# Designing a minibinder against a Corynebacterium YdhG-like protein

The target is a YdhG-like domain-containing protein from Corynebacterium, and the sequence used may cover just one domain.

Target sequence: MAVQHMTDETIAEFFADHLSRVDDDMQRAVALEVLEWVHEKYPELGVRIAWSQPMFTLDGTFIIGFSYAKKHMAIAPERAGIEKFADEFDARGLSYGKMMVRFPWPKDGKAESMPLDLLAKMIEFNMEDKRGMTTFWR

Starting design, a helical minibinder of 63 residues: QLSFDEYEDIIFFAAKEVSKIDPDKGATLFELLEEFFSATDDEARNKVIEKFLKFMEKIEKEQ

Here is the predicted structure of the unmutated complex.
């Protein structure tokens, strides 16, 4: 599947077709709201869909990616991002592996109940740590 | 026995590493990863794992 870059669309317009794959109405709404929140907070980040994943980029480098499973939203900050924040993941009881941390879907159905402060830390860490890079991946 | 969450990570890791040296094979692995995330039950997840393991075996034999 070709890489799709957002240009003049809103986040809702750009991701509408991709998010239609998320069957649960609450999960689809939360997923959209989180993507909107990232875009509003970090407008300097490019927005794309690559390999069926929403991704945010800085100067053509990967910053953060999203995938949606039945039980969680999976956040991909690269291995360095996982390692940087592993202690905080443990403290919050979040499941994670080497490549992804798993944010459970919020029981109250509200995006603001997601650990968005931690998401912001991961994004900002990568924006700083990857400054000046010319390759997409670390 | 690896959990489905562990396979999520393993497939992602493989897709990323393979894409650095063979973009077409990397793209195939990312498609499997999306299929894995989109799976609605354990039978579907196990089918993706089978495809993944077969594909990786094929790659290893070609080296």
């Amino acid at each position: 599947m070709a890489v799709q870059h957002m240009t003049d669309e809103t986040i809702a317009e750009f991701f509408a077709d991709h998010l239609s794959r998320v069957d649960d109405d609450m999960q689809r709404a939360v997923a959209l709201e989180v993507l909107e929140w990232v875009h509003e907070k970090y407008p300097e980040l490019g927005v794309r869909i690559a390999w069926s994943q929403p991704m945010f980029t800085l100067d053509g480098t990967f910053i953060i990616g999203f995938s949606y499973a039945k039980k969680h939203m999976a956040i991909a900050p690269e291995r360095a991002g996982i390692e940087k924040f592993a202690d905080e993941f443990d403290a919050r009881g979040l499941s994670y592996g080497k490549m992804m941390v798993r944010f459970p879907w919020p029981k109250d159905g509200k995006a603001e109940s997601m650990p968005l402060d931690l998401l912001a830390k991961m994004i900002e860490f990568n924006m700083e740590d990857k400054r000046g890079m010319t390759t997409f991946w670390r | 026995q690896l959990s489905f969450d562990e396979y999520e990570d393993i497939i992602f890791f493989a897709a990323k590493e393979v894409s650095k040296i063979d973009p077409d094979k990397g793209a195939t692995l990312f498609e499997l990863l999306e299929e894995f995330f989109s799976a609605t039950d354990d039978e579907a997840r196990n089918k993706v794992i089978e495809k993944f393991l077969k594909f990786m075996e094929k790659i290893e034999k070609e080296q």

The site on the target spans strands and loops. It includes a nonpolar patch (Ala76, Met99, Met100), exposed tryptophans (Trp51, Trp137), charged side chains (Arg21, Glu78, Arg102) and the stretch from Ser67 to His72. The binder meets it with its first and second helices. All structures and binding outcomes here come from a prediction model, not from experiment.

Each variant is made from, and compared with, the best design so far. Mutations always refer to the binder, and because they come in groups, explanations for individual positions are inferences.

1. D5Q and D9E, both in helix 1, give a predicted loss. In the starting design, binder Asp5 and Asp9 form salt bridges with target Arg102, and Asp9 also hydrogen-bonds to the target backbone from Gly97 to Met99. The variant cannot be placed reliably, so its contacts are unknown. Glutamine removes a charge and both replacements are longer, which may spoil the fit around the arginine.

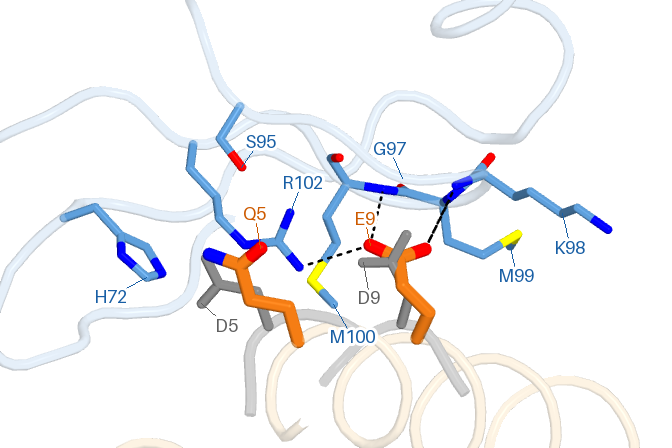
D5Q and D9E near target Gly97, Met99 and Arg102, with old side chains in gray, new ones in orange and target residues in blue. These views use one predicted model apiece and draw its polar contacts as dashes; only those that persist from model to model count as bonds in the text.

2. With E8T and F37H, predicted binding is much weaker. Binder Glu8 hydrogen-bonds to target His72, lies against Met100 and pairs with Arg102, while binder Phe37, in helix 2, covers target Ser67, Ala69, Ala74 and Met100. No dependable binding mode emerges. Threonine lacks glutamate's reach and charge, a plausible cause, though the histidine may contribute.

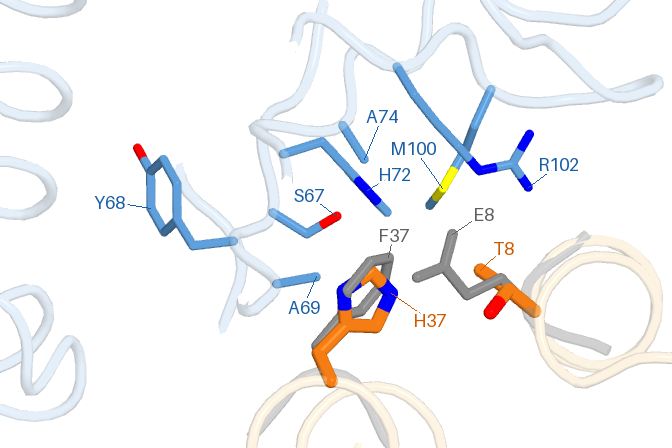
E8T and F37H beside target Ser67, Ala69, His72 and Arg102.

3. E8Q, F30R and E31F are predicted to be strongly deleterious, and the model settles on no trustworthy complex. Glutamine keeps the length of binder Glu8 but cannot form its salt bridge. Arginine puts a charge where binder Phe30 rests against target Trp51. Binder Glu31 only grazes target Met1, making the other mutations likelier culprits.

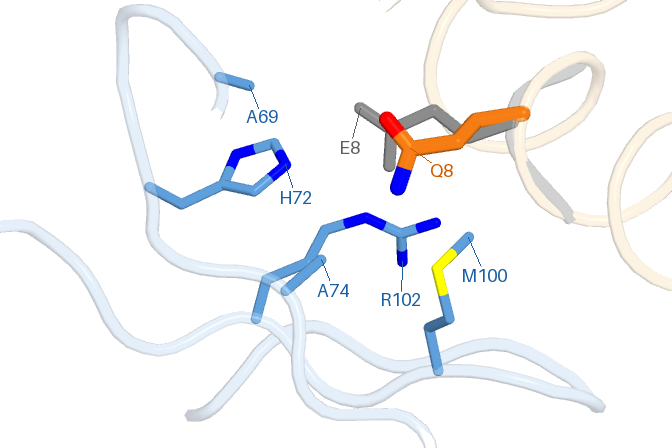
E8Q, laid onto the earlier design's pose, with target His72, Met100 and Arg102.

4. F12L and K20M decrease predicted affinity. Binder Phe12 sits on the target's nonpolar patch, and binder Lys20 leans against target Trp137. Both replacements are hydrophobic and look reasonable for such surfaces, but the variant's placement is too uncertain to show what goes amiss.

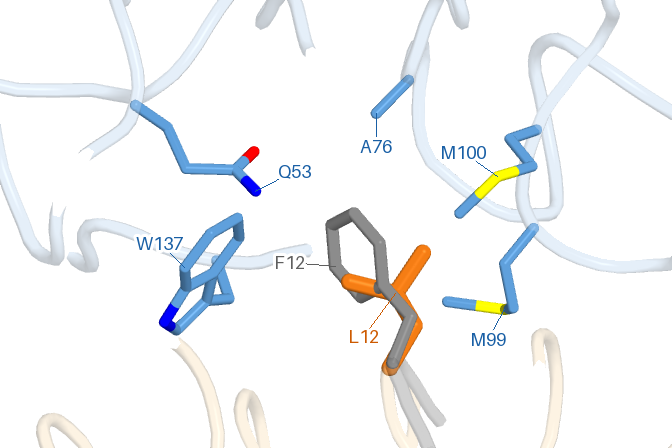
F12L next to target Ala76, Met99 and Met100.

5. F37Q and S38R bring a large predicted gain. Binder Gln37 gives up some of the phenylalanine's nonpolar contact but stays against target Ala69, hydrogen-bonds to Ser67 and makes a backbone-to-backbone hydrogen bond with Lys70. Binder Ser38 had no lasting partner, whereas Arg38 reaches target Arg21 and bonds to its backbone. Long hydrogen-bonding side chains seem to suit this edge of the site. Both mutations are carried forward.

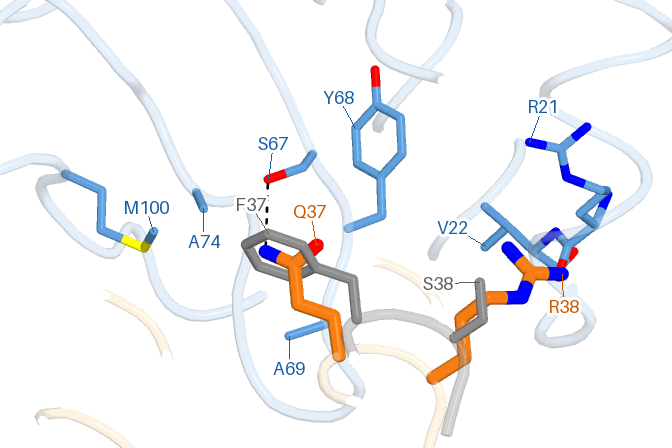
F37Q and S38R with target Arg21, Ser67 and Ala69.

6. With F12A, K16F and T40D, the modelled interface improves. Binder Ala12 keeps only target Met100 from the patch that Phe12 covered. Binder Phe16 sacrifices the lysine's salt bridge with target Glu78 but contacts Ala76, Met99 and Trp137. In effect the ring moves one helical turn along, and the alanine may make room for it. In the loop after helix 2, binder Asp40 trades a backbone hydrogen bond with target Lys70 for a salt bridge, despite lying near the like-charged target Asp23. This becomes the best design so far.

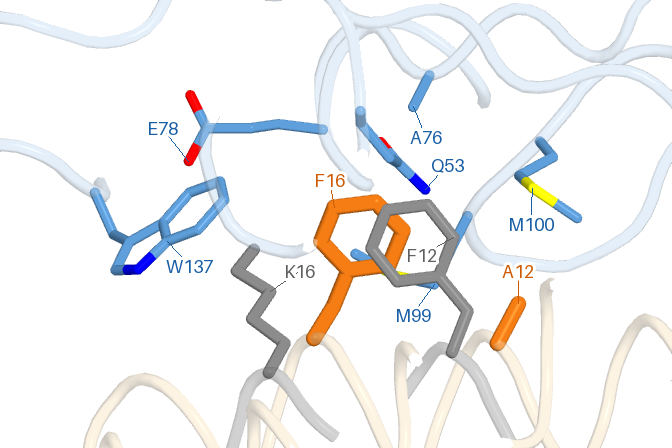
F12A and K16F among target Ala76, Glu78, Met99, Met100 and Trp137.

7. E8I, F13Y and F16Y produce a large predicted loss. Binder Tyr13 still lies against target Lys98 and Met99, and binder Tyr16 keeps the phenylalanine's contacts while adding a hydrogen bond to target Gln53. Binder Ile8, however, merely brushes target His72, Met100 and Arg102. Losing the glutamate's interactions is the most evident explanation, although the added hydroxyls could carry a cost too.

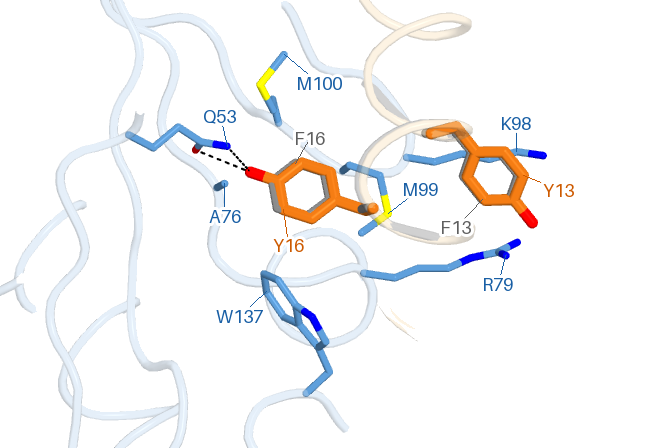
F13Y and F16Y near target Gln53, Lys98, Met99 and Trp137.

8. Predicted affinity falls sharply with D5M and D9S. Binder Met5 retains its contact and backbone hydrogen bond with target Arg102, and binder Ser9 hydrogen-bonds to that arginine but leaves target Gly97. Neither can form a salt bridge, suggesting that neutral contacts cannot replace both aspartates at once. Farther away, binder Arg38 loses a salt bridge with target Asp23.

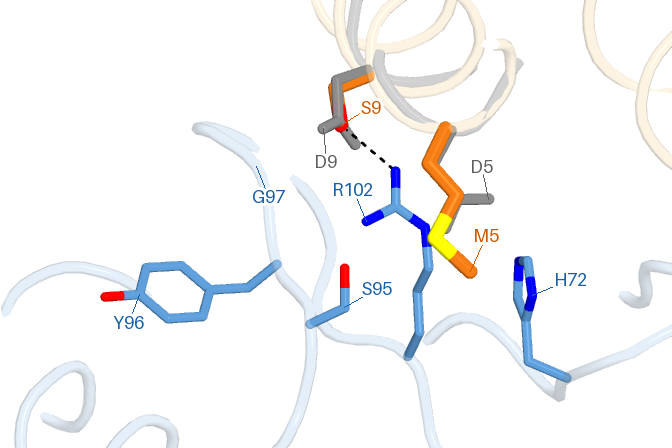
D5M and D9S around target Gly97 and Arg102.

9. The modelled interface deteriorates markedly with D9S, Q37G and A39E. Binder Ser9 again offers target Arg102 a hydrogen bond in place of a salt bridge. Binder Gly37 keeps the backbone bond to target Lys70 but has no side chain for Ser67 or Ala69, and glycine tends to destabilize helices. Binder Glu39, like the alanine, scarcely meets Lys70, so it offers little compensation.

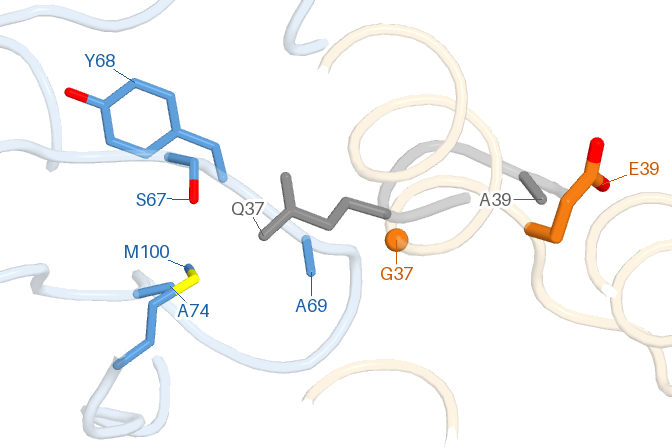
Q37G and A39E, with target Ser67, Tyr68 and Ala69.

10. E8D and F16Q make predicted binding far weaker. Binder Asp8 still pairs with target Arg102 but, being shorter, misses His72. Binder Gln16 touches target Trp137 while leaving Ala76 and Met99. Binder Asp9 also exchanges its Arg102 salt bridge for bonds to the target backbone. Both reach at position 8 and nonpolar coverage at 16 may matter.

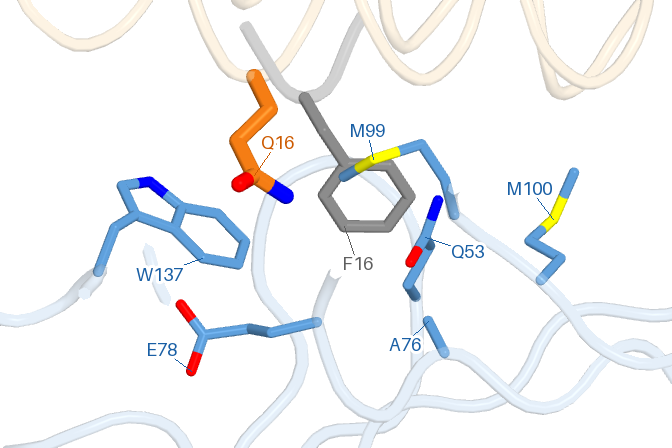
F16Q with target Ala76, Met99 and Trp137.

11. F16G and L33R are predicted to be highly deleterious. Binder Leu33 made only glancing contact, while Arg33 hydrogen-bonds to the backbone of target Trp51 and Ser52 and lies along Gln53. Binder Gly16 has no persistent contact, and binder Ala12 loses target Met100. The new polar bonds apparently cannot offset an uncovered hydrophobic patch, and the arginine may have costs of its own.

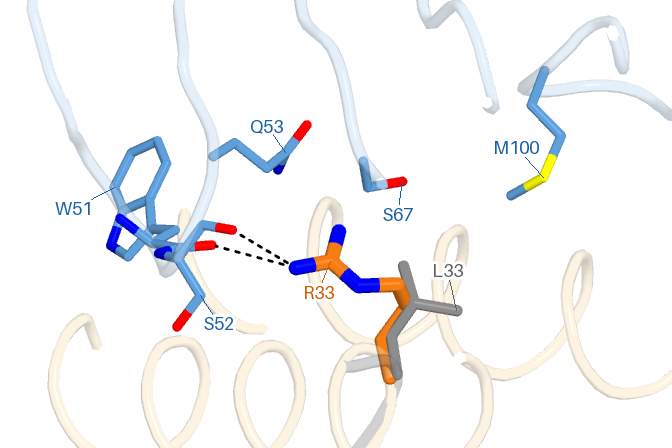
L33R beside target Trp51, Ser52 and Gln53.

12. D5N and F13R result in a predicted loss. Binder Asn5 stays against target Arg102 and keeps the backbone hydrogen bond, but not the salt bridge. Binder Arg13 preserves the contacts with target Lys98 and Met99 while bringing a positive charge close to target Arg79. Repulsion there, the missing salt bridge, or both could be responsible.

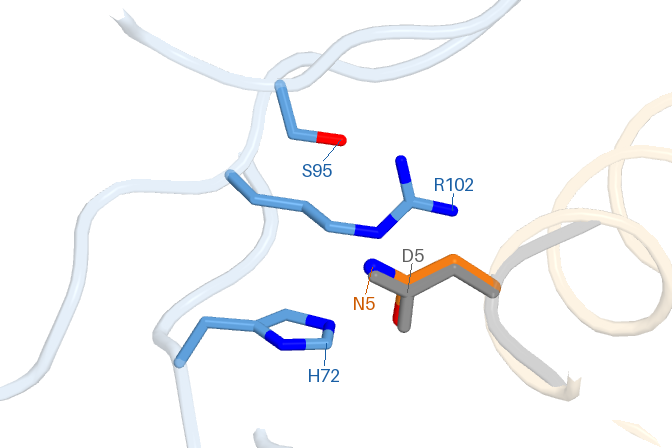
D5N near target His72, Ser95 and Arg102.

13. With E8K and F30E, predicted affinity decreases greatly, and no credible bound arrangement is found. Binder Lys8 would face target Arg102 with a like charge. Binder Glu30 would put a carboxylate where the phenylalanine contacts target Trp51 and Gln53. Either change could plausibly disrupt the interface.

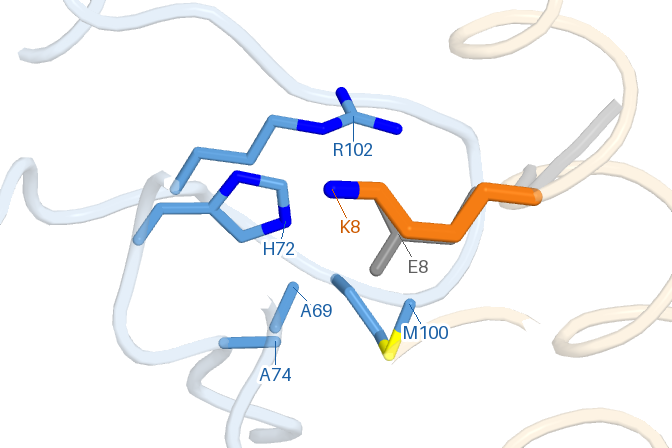
E8K, superimposed on the earlier design's pose, with target His72, Met100 and Arg102.

14. F16M, F30Y and Q37F lead to much weaker predicted binding. Binder Met16 holds target Met99 and Trp137 but loses Ala76, while binder Tyr30 keeps the phenylalanine's partners. Binder Phe37 spreads over more of the target, including Tyr68, Ala74 and Met100, yet forfeits the hydrogen bonds to Ser67 and Lys70. Together with variant 5, this suggests that those bonds are worth more than extra nonpolar contact here.

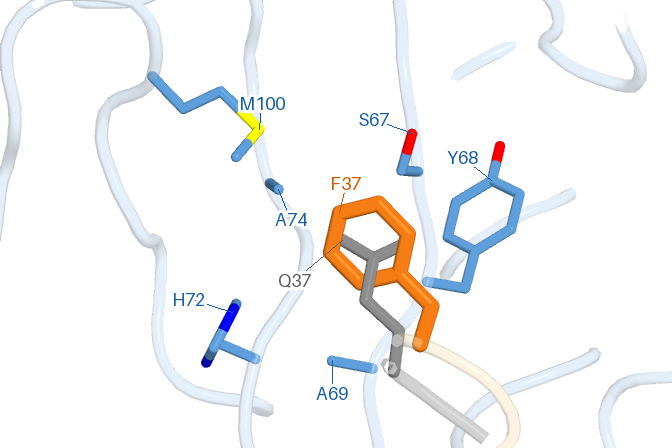
Q37F against target Ser67, Tyr68, Ala69 and Ala74.

15. D5S, F16Q and R45H are predicted to be deleterious. Binder Ser5 keeps only the backbone hydrogen bond with target Arg102, and binder Gln16 reaches target Met99 and Trp137 but not Ala76. Position 45, in helix 3, goes from grazing target Lys70 to having no regular contact. As in variants 10 and 14, binder Asp9 loses its salt bridge, hinting that Phe16 helps set how helix 1 sits.

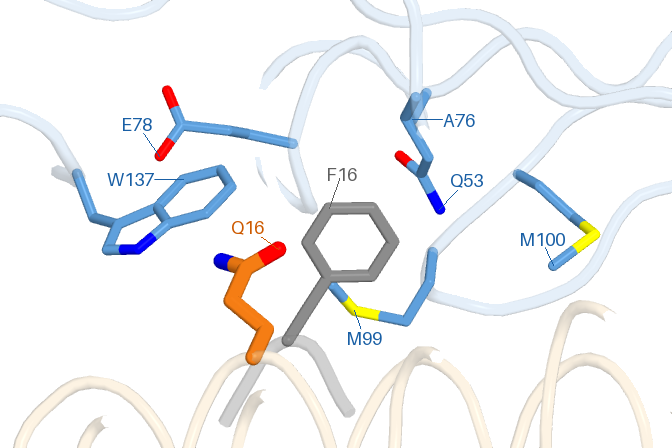
F16Q alongside target Ala76, Met99 and Trp137.

16. The modelled interface deteriorates with D9N and E34D. Binder Asp34 preserves the salt bridge with target Arg21 and adds contact with Ser52. Binder Asn9 remains against target Gly97 but can only hydrogen-bond to Arg102. Since asparagine is close to aspartate in shape, the missing charge is a likely cause, though binder Ser19 and Pro23 also lose their hold on target Trp51.

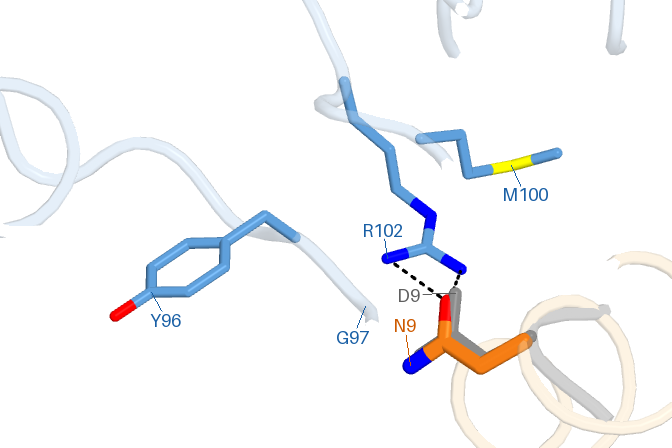
D9N with target Gly97 and Arg102.

17. F13L and A27L increase predicted affinity. Binder Leu13 keeps target Met99 and lets go of Lys98. Binder Leu27, in helix 2, retains the alanine's contact with target Met1 and extends to Trp51. That tryptophan also gains a hydrogen bond from binder Ser19 and side-chain contact with binder Pro23. A snugger enclosure of its ring probably helps. Both leucines join the best design so far.

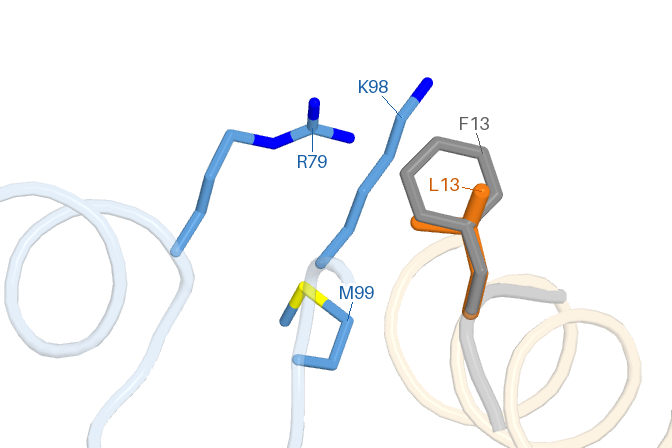
F13L near target Arg79, Lys98 and Met99.

18. D5N, P23S and E34N are predicted to be roughly neutral. Binder Asn5 replaces the salt bridge with target Arg102 by a hydrogen bond, and binder Ser23 swaps the proline's packing against target Trp51 for another. Binder Asn34 loses target Arg21 but bonds to Gln53 and the Ser52 backbone. These positions seem to tolerate polar substitutes, unless gains and losses cancel. The mutations are not kept.

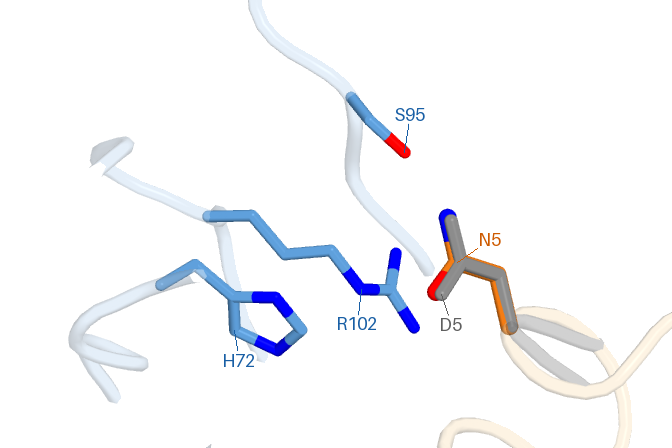
D5N beside target His72, Ser95 and Arg102.

The best design overall is variant 17, which carries F12A, F13L, K16F, A27L, F37Q, S38R and T40D. Its interface is modelled with confidence, and its predicted binding is much stronger than that of the starting design.

Final sequence: QLSFDEYEDIIALAAFEVSKIDPDKGLTLFELLEEFQRADDDEARNKVIEKFLKFMEKIEKEQ

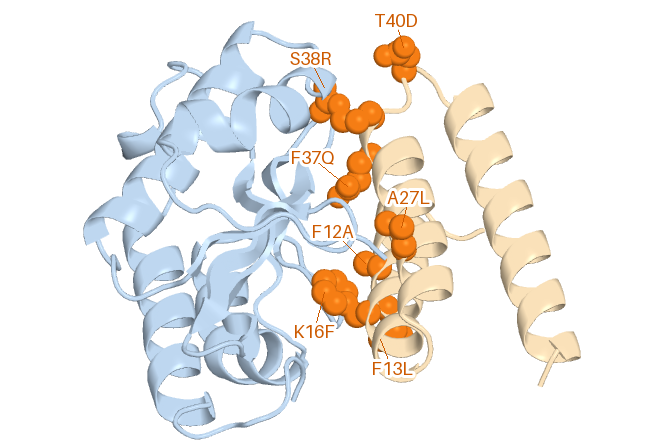
The whole final complex, with the target in pale blue, the binder in pale orange and side chains that differ from the start as orange spheres.

For this target, the predictions favor an acidic cluster facing its Arg102. Binder Glu8 has both the charge for that arginine and the reach for target His72, and every variant replacing it or binder Asp9 is predicted to bind more weakly. Binder Asp5 completes the cluster but appears more negotiable.

Over the target's nonpolar patch and Trp137, they favor phenylalanine at binder position 16, with a small residue at 12 and leucine at 13. Around target Trp51, they favor hydrophobic side chains at binder positions 27 and 30, supported by Ser19 and Pro23.

At the end of helix 2, the preference turns polar. Binder Gln37 bonds to target Ser67 and Lys70, binder Arg38 reaches target Asp23, Gln27 and the backbone of Tyr68 and Ala69, and binder Asp40 pairs with target Lys70.

With the caution that no mutation is tested alone, the predictions argue against positive charge at binder positions 8 and 13, any charge at 30, glycine or polar residues at 16, and glycine or aromatic rings at 37.